# Mutating a minibinder against a bacterial deaminase-reductase domain

Target, a bifunctional deaminase-reductase domain protein: MGKLIYTAITSLDGYVADKNENFDWAMPSEEVHAFVNDIVRNVGTSLIGRKMYEIMKVWDDIPTDGDSEAMNDYAKIWRTSRKIIYSASLSDLTIANATIERSFNPNSVKKIIAESAKDFDIGGPHLASEAIKANIVDVYHQIIVPVIIGDGNHWLPKDVKLNLELTDVRKFENGFVYLQYRKV

Starting binder, 65 residues: MKEKIEKYKKFYKALEEGKGPDSSYNAMDFIKEMLKDLPEVDDEEDRYELLFALAKFVAMYQFHI

Co-folded model of the target and the binder:
Amino acid sequence: MGKLIYTAITSLDGYVADKNENFDWAMPSEEVHAFVNDIVRNVGTSLIGRKMYEIMKVWDDIPTDGDSEAMNDYAKIWRTSRKIIYSASLSDLTIANATIERSFNPNSVKKIIAESAKDFDIGGPHLASEAIKANIVDVYHQIIVPVIIGDGNHWLPKDVKLNLELTDVRKFENGFVYLQYRKV
Amino acid sequence: MKEKIEKYKKFYKALEEGKGPDSSYNAMDFIKEMLKDLPEVDDEEDRYELLFALAKFVAMYQFHI
Repeated sequence: MGKLIYTAITSLDGYVADKNENFDWAMPSEEVHAFVNDIVRNVGTSLIGRKMYEIMKVWDDIPTDGDSEAMNDYAKIWRTSRKIIYSASLSDLTIANATIERSFNPNSVKKIIAESAKDFDIGGPHLASEAIKANIVDVYHQIIVPVIIGDGNHWLPKDVKLNLELTDVRKFENGFVYLQYRKV
Repeated sequence: MKEKIEKYKKFYKALEEGKGPDSSYNAMDFIKEMLKDLPEVDDEEDRYELLFALAKFVAMYQFHI
């Protein structure tokens, strides 16, 4: 029985990007990249929106023999995972292991995850907000960057109250901190 | 194209070193520009280098927007 996992890299005050879409302040080390790869390695399916698909599909073209072990590793991970792309308007896919859904329905999503042997993850705060409001996210992964941004695109929706259990903590070099929470 | 690739590499190196680039561009701007340029690159070595530069910026995009 699979779980729905939401992972974000955020400022201390919870932003994935500022209001200009700037996330330059969150450049991860090779160590943090490798850790994120380990988090997502066993995810069988990624739930993503059209905007994320249009950018992330380039990973099919990125070679696996570069200087960064973490980048080489992720190119392989990307190629082996399924994607479900949520878009009302996208007509064609250029990657083989993807399907299109016209709308995000939390009850349907919960059912396909429960029937899966592998986990699902969800990409981006907009799509994740739908899942969080419906309380179908099972695991929350936060990697906190040691900066305060003050305003921008928050990784969590407003007006939601949920209780969580802390299940893991890690400190990285450069002051990045990983927190793992699960739904209770 | 080679000049553009060197520009992208310099920007990434500055971020990696914690210096923050003195530029009106940010990582998302460079992602958009590199994705636009990628289909137009004829030289195979330039394409290879552009893909690796792009990979560095796109790797983290999934967790930010």

The binder's second and third helices lay against a largely hydrophobic target surface running from I55 to P63. Its C-terminal tail reached the target strand T7–I9, while its first helix and the following loop met target N22–M27. All structures and binding changes here are a model's predictions, not experimental observations.

Each step was compared with the parent, the best design up to that point. Mutations came in pairs, so no outcome can be assigned to one alone.

## The helical face and the strand contact

Step 1 made L15M and F63Y. Binder L15 had touched target D24 and M27; F63 had lain against target T7, A8, I9 and V36, with a backbone hydrogen bond to I9. Computed binding went down. Both replacements kept those contacts, but binder Y12 lost target M27, and K32 lost its salt bridge to target E21. A hydroxyl may be unwelcome in the nonpolar surroundings of position 63.

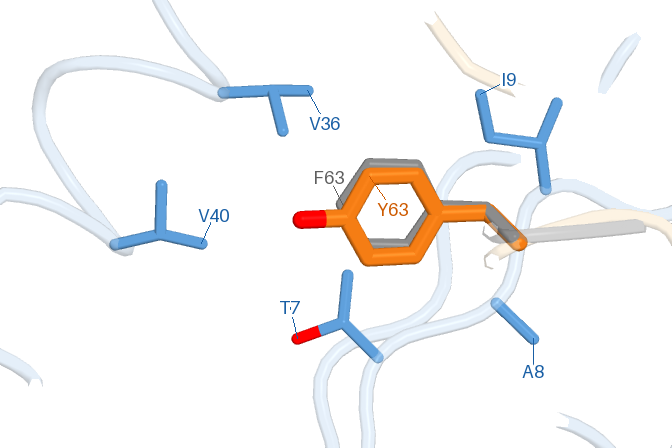
F63Y beside target T7, A8, I9, V36 and V40, with the old side chain gray, the new one orange and target residues blue. Throughout, dashed lines are the polar contacts of just the one model drawn; a bond that most other predictions lack is treated as absent in the text.

Step 2 combined L35V and K56T. L35 had rested on target I55 and V58, while K56 only grazed target M71. The pair was predicted to weaken binding. T56 remained marginal and V35 hardly reached its partners, suggesting that valine was too short.

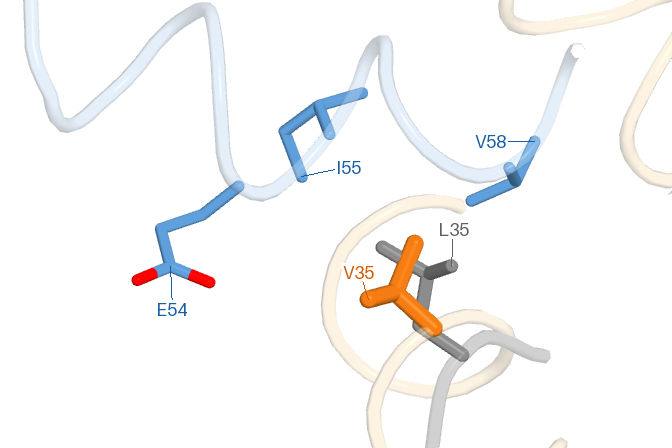
L35V with target E54, I55 and V58.

Step 3 introduced A55L, where alanine had faced target W59 and I62, and V58L, where valine had met target I55, M56, V58 and W59. Predicted affinity decreased sharply. No reliable bound arrangement emerged, possibly because the larger side chains crowded a close-fitting face.

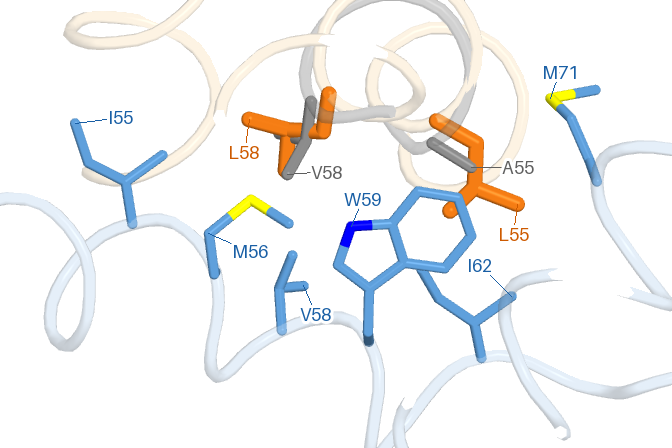
V58L and A55L with target I55, M56, V58, W59, I62 and M71.

Step 4 tried V58I at that same position, alongside F11I, where phenylalanine had brushed target D24. Computed binding was essentially unchanged, and the parent stayed. Binder I11 made no lasting contact, while I58 retained target I55 and W59. Position 58 apparently tolerated a slightly larger β-branched residue.

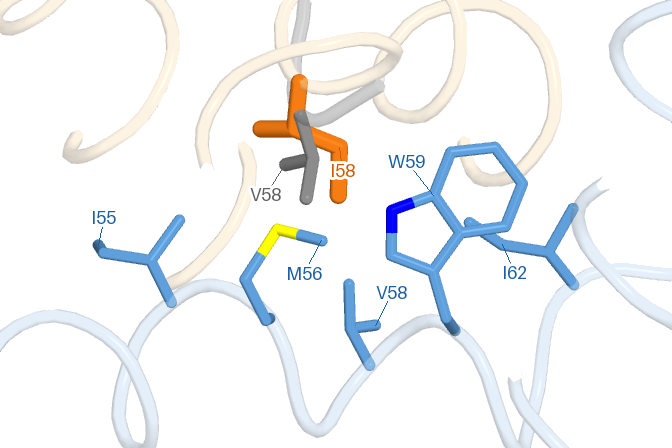
V58I with target I55, M56, V58, W59 and I62.

Step 5 paired F52L with A55G. F52 had covered target P63 and G66, and A55 had touched target W59 and I62. Computed binding went up, making this the new parent. L52 kept both partners, whereas G55 made only faint contact. The backbone of binder V58 gained a hydrogen bond to target W59, and M60 reached target V36. Removing bulk may have let the helix settle better, despite glycine's usual cost to helix stability.

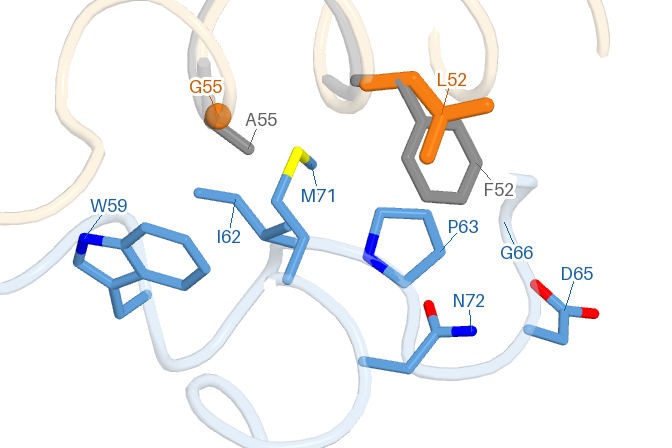
F52L and A55G with target W59, I62, P63, D65, G66, M71 and N72.

Step 6 made M28L and L35F. In the new parent, M28 had touched target F23 and I55, and L35 target V58. Predicted affinity held about level, so neither mutation was kept. F35 added target I55, while L28 exchanged its hydrophobic partners for target E21. Gain and loss may have cancelled.

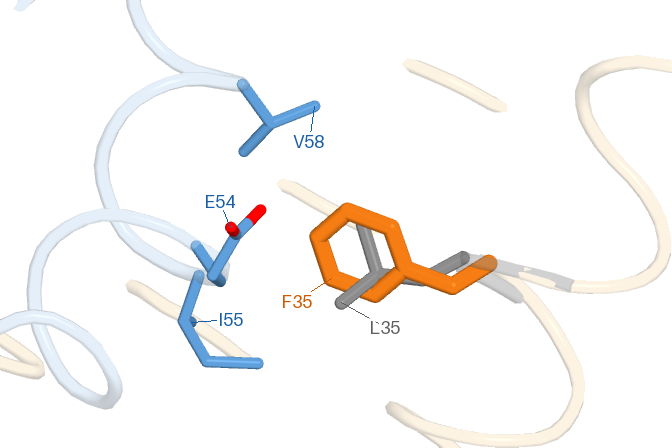
L35F with target E54, I55 and V58.

Step 7 brought L51F and A59L. L51 had spanned target D61, I62 and P63; A59 had lightly touched target P28, H33 and W59. These mutations were predicted to impair binding severely. L59 engaged target H33, W59 and Y74, but F51 lost P63, and binder V58 lost its backbone hydrogen bond. The added bulk plausibly shifted the helix.

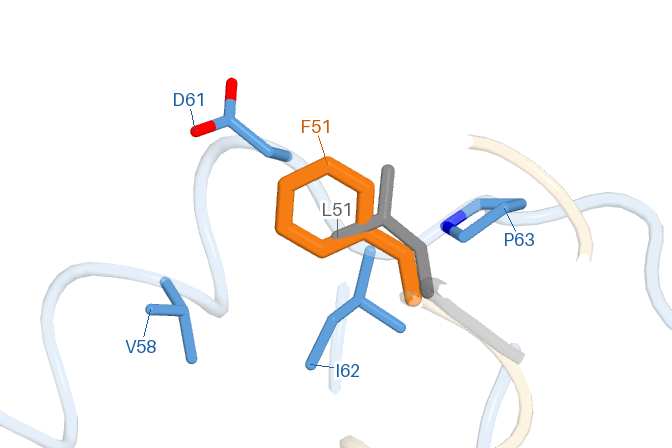
L51F with target V58, D61, I62 and P63.

## The tail and the outer contacts

Step 8 combined L38W, at a leucine just within reach of target V58, with Y61S, at a tyrosine set among target F23, M52, I55 and M56. Predicted affinity decreased. W38 met target V58 and D61, but S61 retained only F23. Better coverage at the edge probably could not replace the ring's hydrophobic packing.

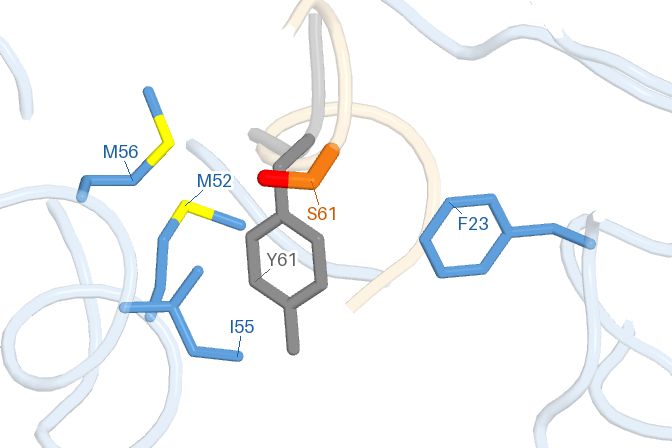
Y61S with target F23, M52, I55 and M56.

Step 9 changed the same tyrosine with Y61L and added G55E, where glycine had skimmed target W59, I62 and M71. Computed binding went down steeply. L61 lost target M52, and E55 pressed against the glycine's neighbors. A carboxylate among these nonpolar side chains was probably costly.

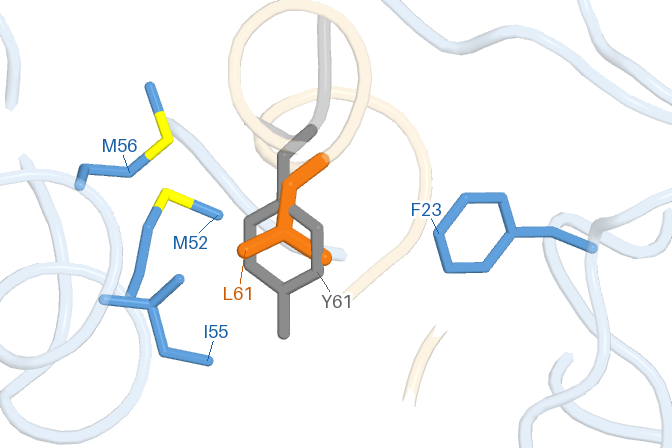
Y61L with target F23, M52, I55 and M56.

In step 10, F57M replaced a residue loosely near target F23 and M27, and I65L replaced one touching target F23. Binding was predicted to weaken. M57 stayed marginal, L65 turned to target E21, and binder Q62 lost hydrogen bonds to target D121 and G124. The terminal change may have disturbed the tail's seating.

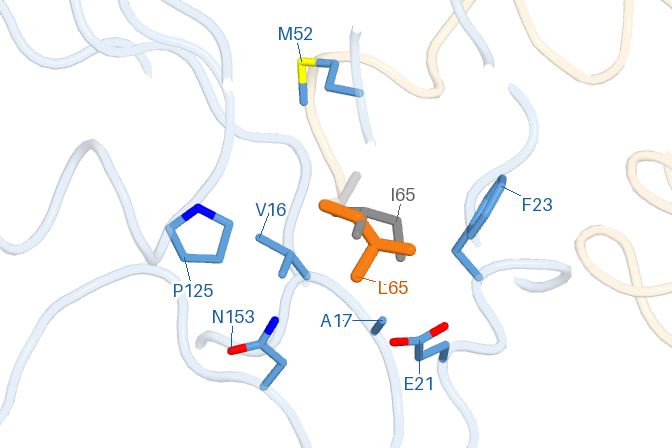
I65L with target V16, A17, E21, F23, M52, P125 and N153.

Step 11 revisited L15M, beside target D24 and M27, together with N26L, beside target N22. Computed binding went down. Both residues kept their partners, so their direct contacts did not explain the result. As in step 1, which shared L15M, binder Y12 lost target M27.

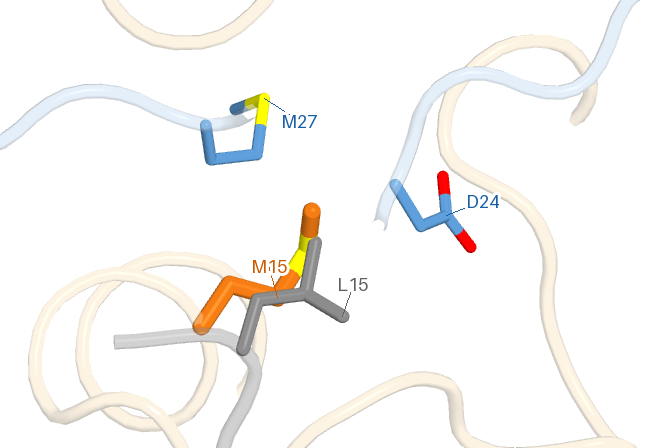
L15M with target D24 and M27.

Step 12 made A27Q and R47F. The backbone of A27 had hydrogen-bonded to target D24, and R47 had grazed target D61. A large decrease in predicted affinity followed. F47 had no persistent partner. Q27 formed new hydrogen bonds along target N22–D24, but its backbone bond moved to N22, and binder M28 lost target F23. The longer side chain may have displaced the start of the second helix.

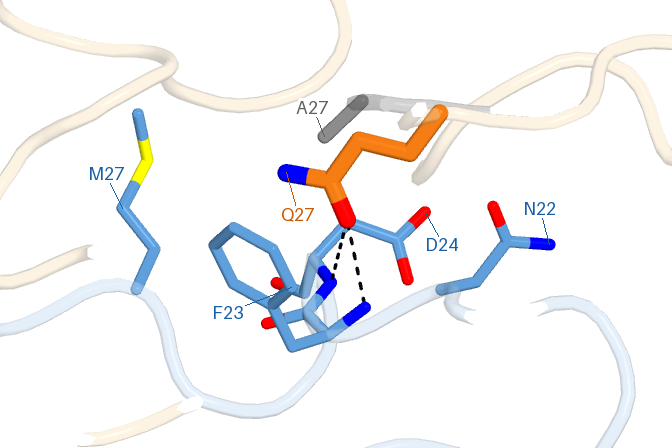
A27Q with target N22, F23, D24 and M27.

Step 13 paired S24K with M60L. S24 had no consistent target contact, while M60 had sat among target I9, P28, V32, H33 and V36. The pair was predicted to improve binding and became the parent. K24 stayed clear of the target, and L60 kept all those partners except V32. Nearby, binder A59 gained target P28, Q62 gained G123 and F63 gained V40. The more compact leucine may have seated the tail better, though an indirect effect of lysine remained possible.

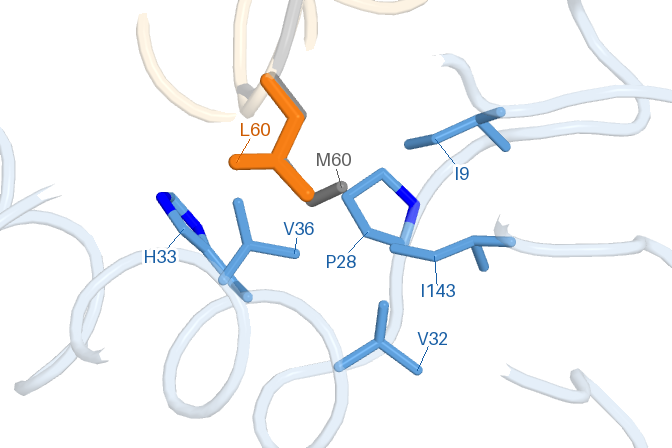
M60L with target I9, P28, V32, H33, V36 and I143.

## The rim and the polar contacts

Step 14 introduced D22Y, away from the target, and L35Y, against target I55 and V58. Computed binding went down markedly. Y22 made no regular contact. Y35 kept its packing and hydrogen-bonded to the target backbone, but binder M28 lost target F23 and L51 lost target I62. Since phenylalanine had seemed tolerable at 35, the hydroxyl or the change at 22 may have been responsible.

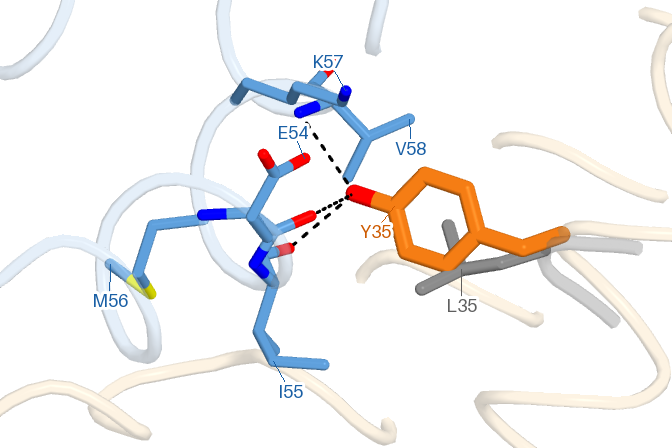
L35Y with target E54, I55, M56, K57 and V58.

Step 15 combined Y12F and I65H. Y12 had touched target M27; I65 had touched target E21 and made a backbone hydrogen bond to N153. Predicted affinity decreased greatly. H65 met target F23 and hydrogen-bonded to the E21 backbone, but lost N153. Binder F12 and L15 both left target M27, and A27 lost its bond to target D24, suggesting that this flank had loosened.

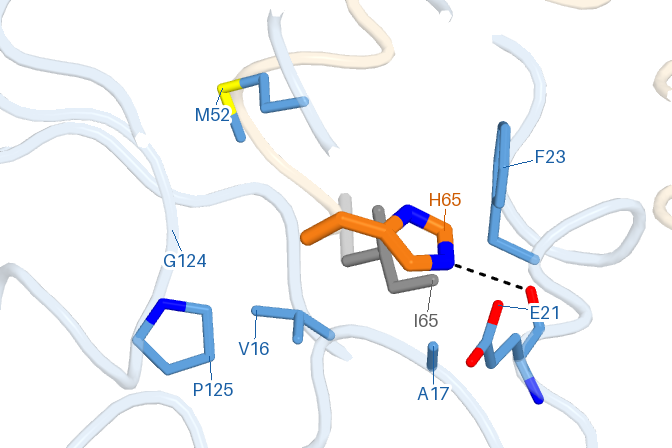
I65H with target V16, A17, E21, F23, M52, G124 and P125.

Step 16 made A27Y and Q62K. A27 had its backbone bond to target D24; Q62 had touched target M52, M56 and G123 and hydrogen-bonded to D121. The mutations were predicted to impair binding. K62 formed a salt bridge with target D121 and a hydrogen bond to S46, which may not have repaid the cost of burying a charge. Y27, like Q27 earlier, moved its backbone bond to target N22.

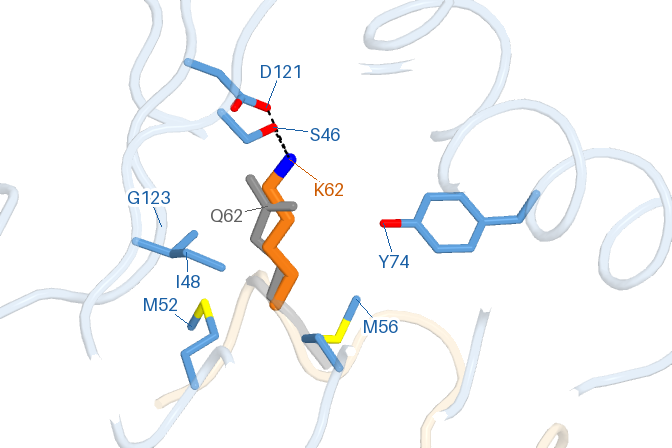
Q62K with target S46, I48, M52, M56, Y74, D121 and G123.

Step 17 tried L51V, against target D61, I62 and P63, and F57K, at the fringe of target F23 and M27. Binding was predicted to weaken substantially. V51 retained only I62. K57 formed a salt bridge with target D24, but binder Y12, L15 and N26 lost their target contacts. Both substitutions at 51 had lost P63, suggesting that leucine's shape mattered.

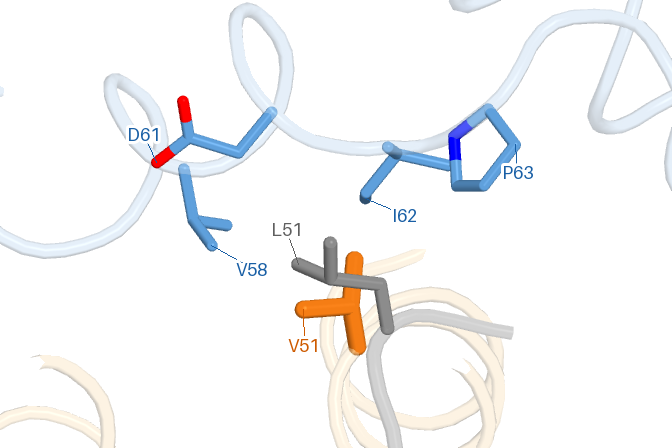
L51V with target V58, D61, I62 and P63.

## The assembled interface

The best design came from step 13 and carried S24K, F52L, A55G and M60L. Its predicted binding was much stronger than the start's, with a confidently modelled interface.

Final sequence: MKEKIEKYKKFYKALEEGKGPDSKYNAMDFIKEMLKDLPEVDDEEDRYELLLALGKFVALYQFHI

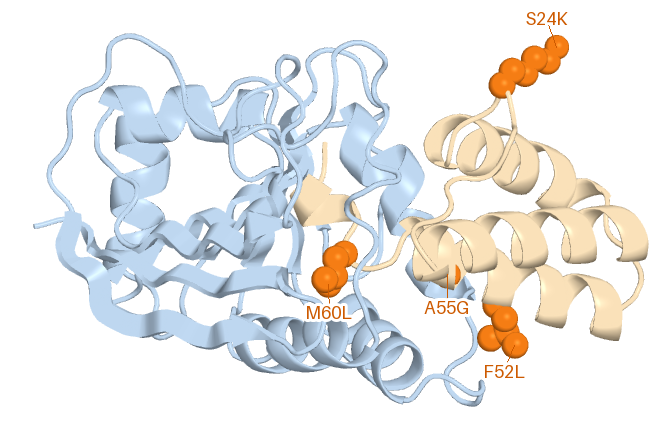
The final complex, with the target pale blue, the binder pale orange and side chains differing from the start as orange spheres.

The predictions favor a close hydrophobic fit to this target. On the binder's third helix, that means leucines at 51 and 52 against target P63, minimal bulk at 55, and valine or isoleucine at 58 beside target W59. Position 35 suits leucine, or perhaps phenylalanine, against target I55 and V58.

In the tail, they favor a small residue at 59, leucine at 60 near target I9 and V36, and tyrosine at 61 against target M52, I55 and M56. Neutral Q62 supplies a hydrogen bond to target D121, F63 holds the target strand at I9, and isoleucine is preferred at 65. On the flank, binder Y12 and L15 cover target M27, and a small A27 preserves the backbone bond to target D24.

The predictions argue against adding bulk at 27, 55 or 59, shortening the side chains at 35, 51 or 61, and accepting new hydrogen bonds or salt bridges at the expense of existing packing.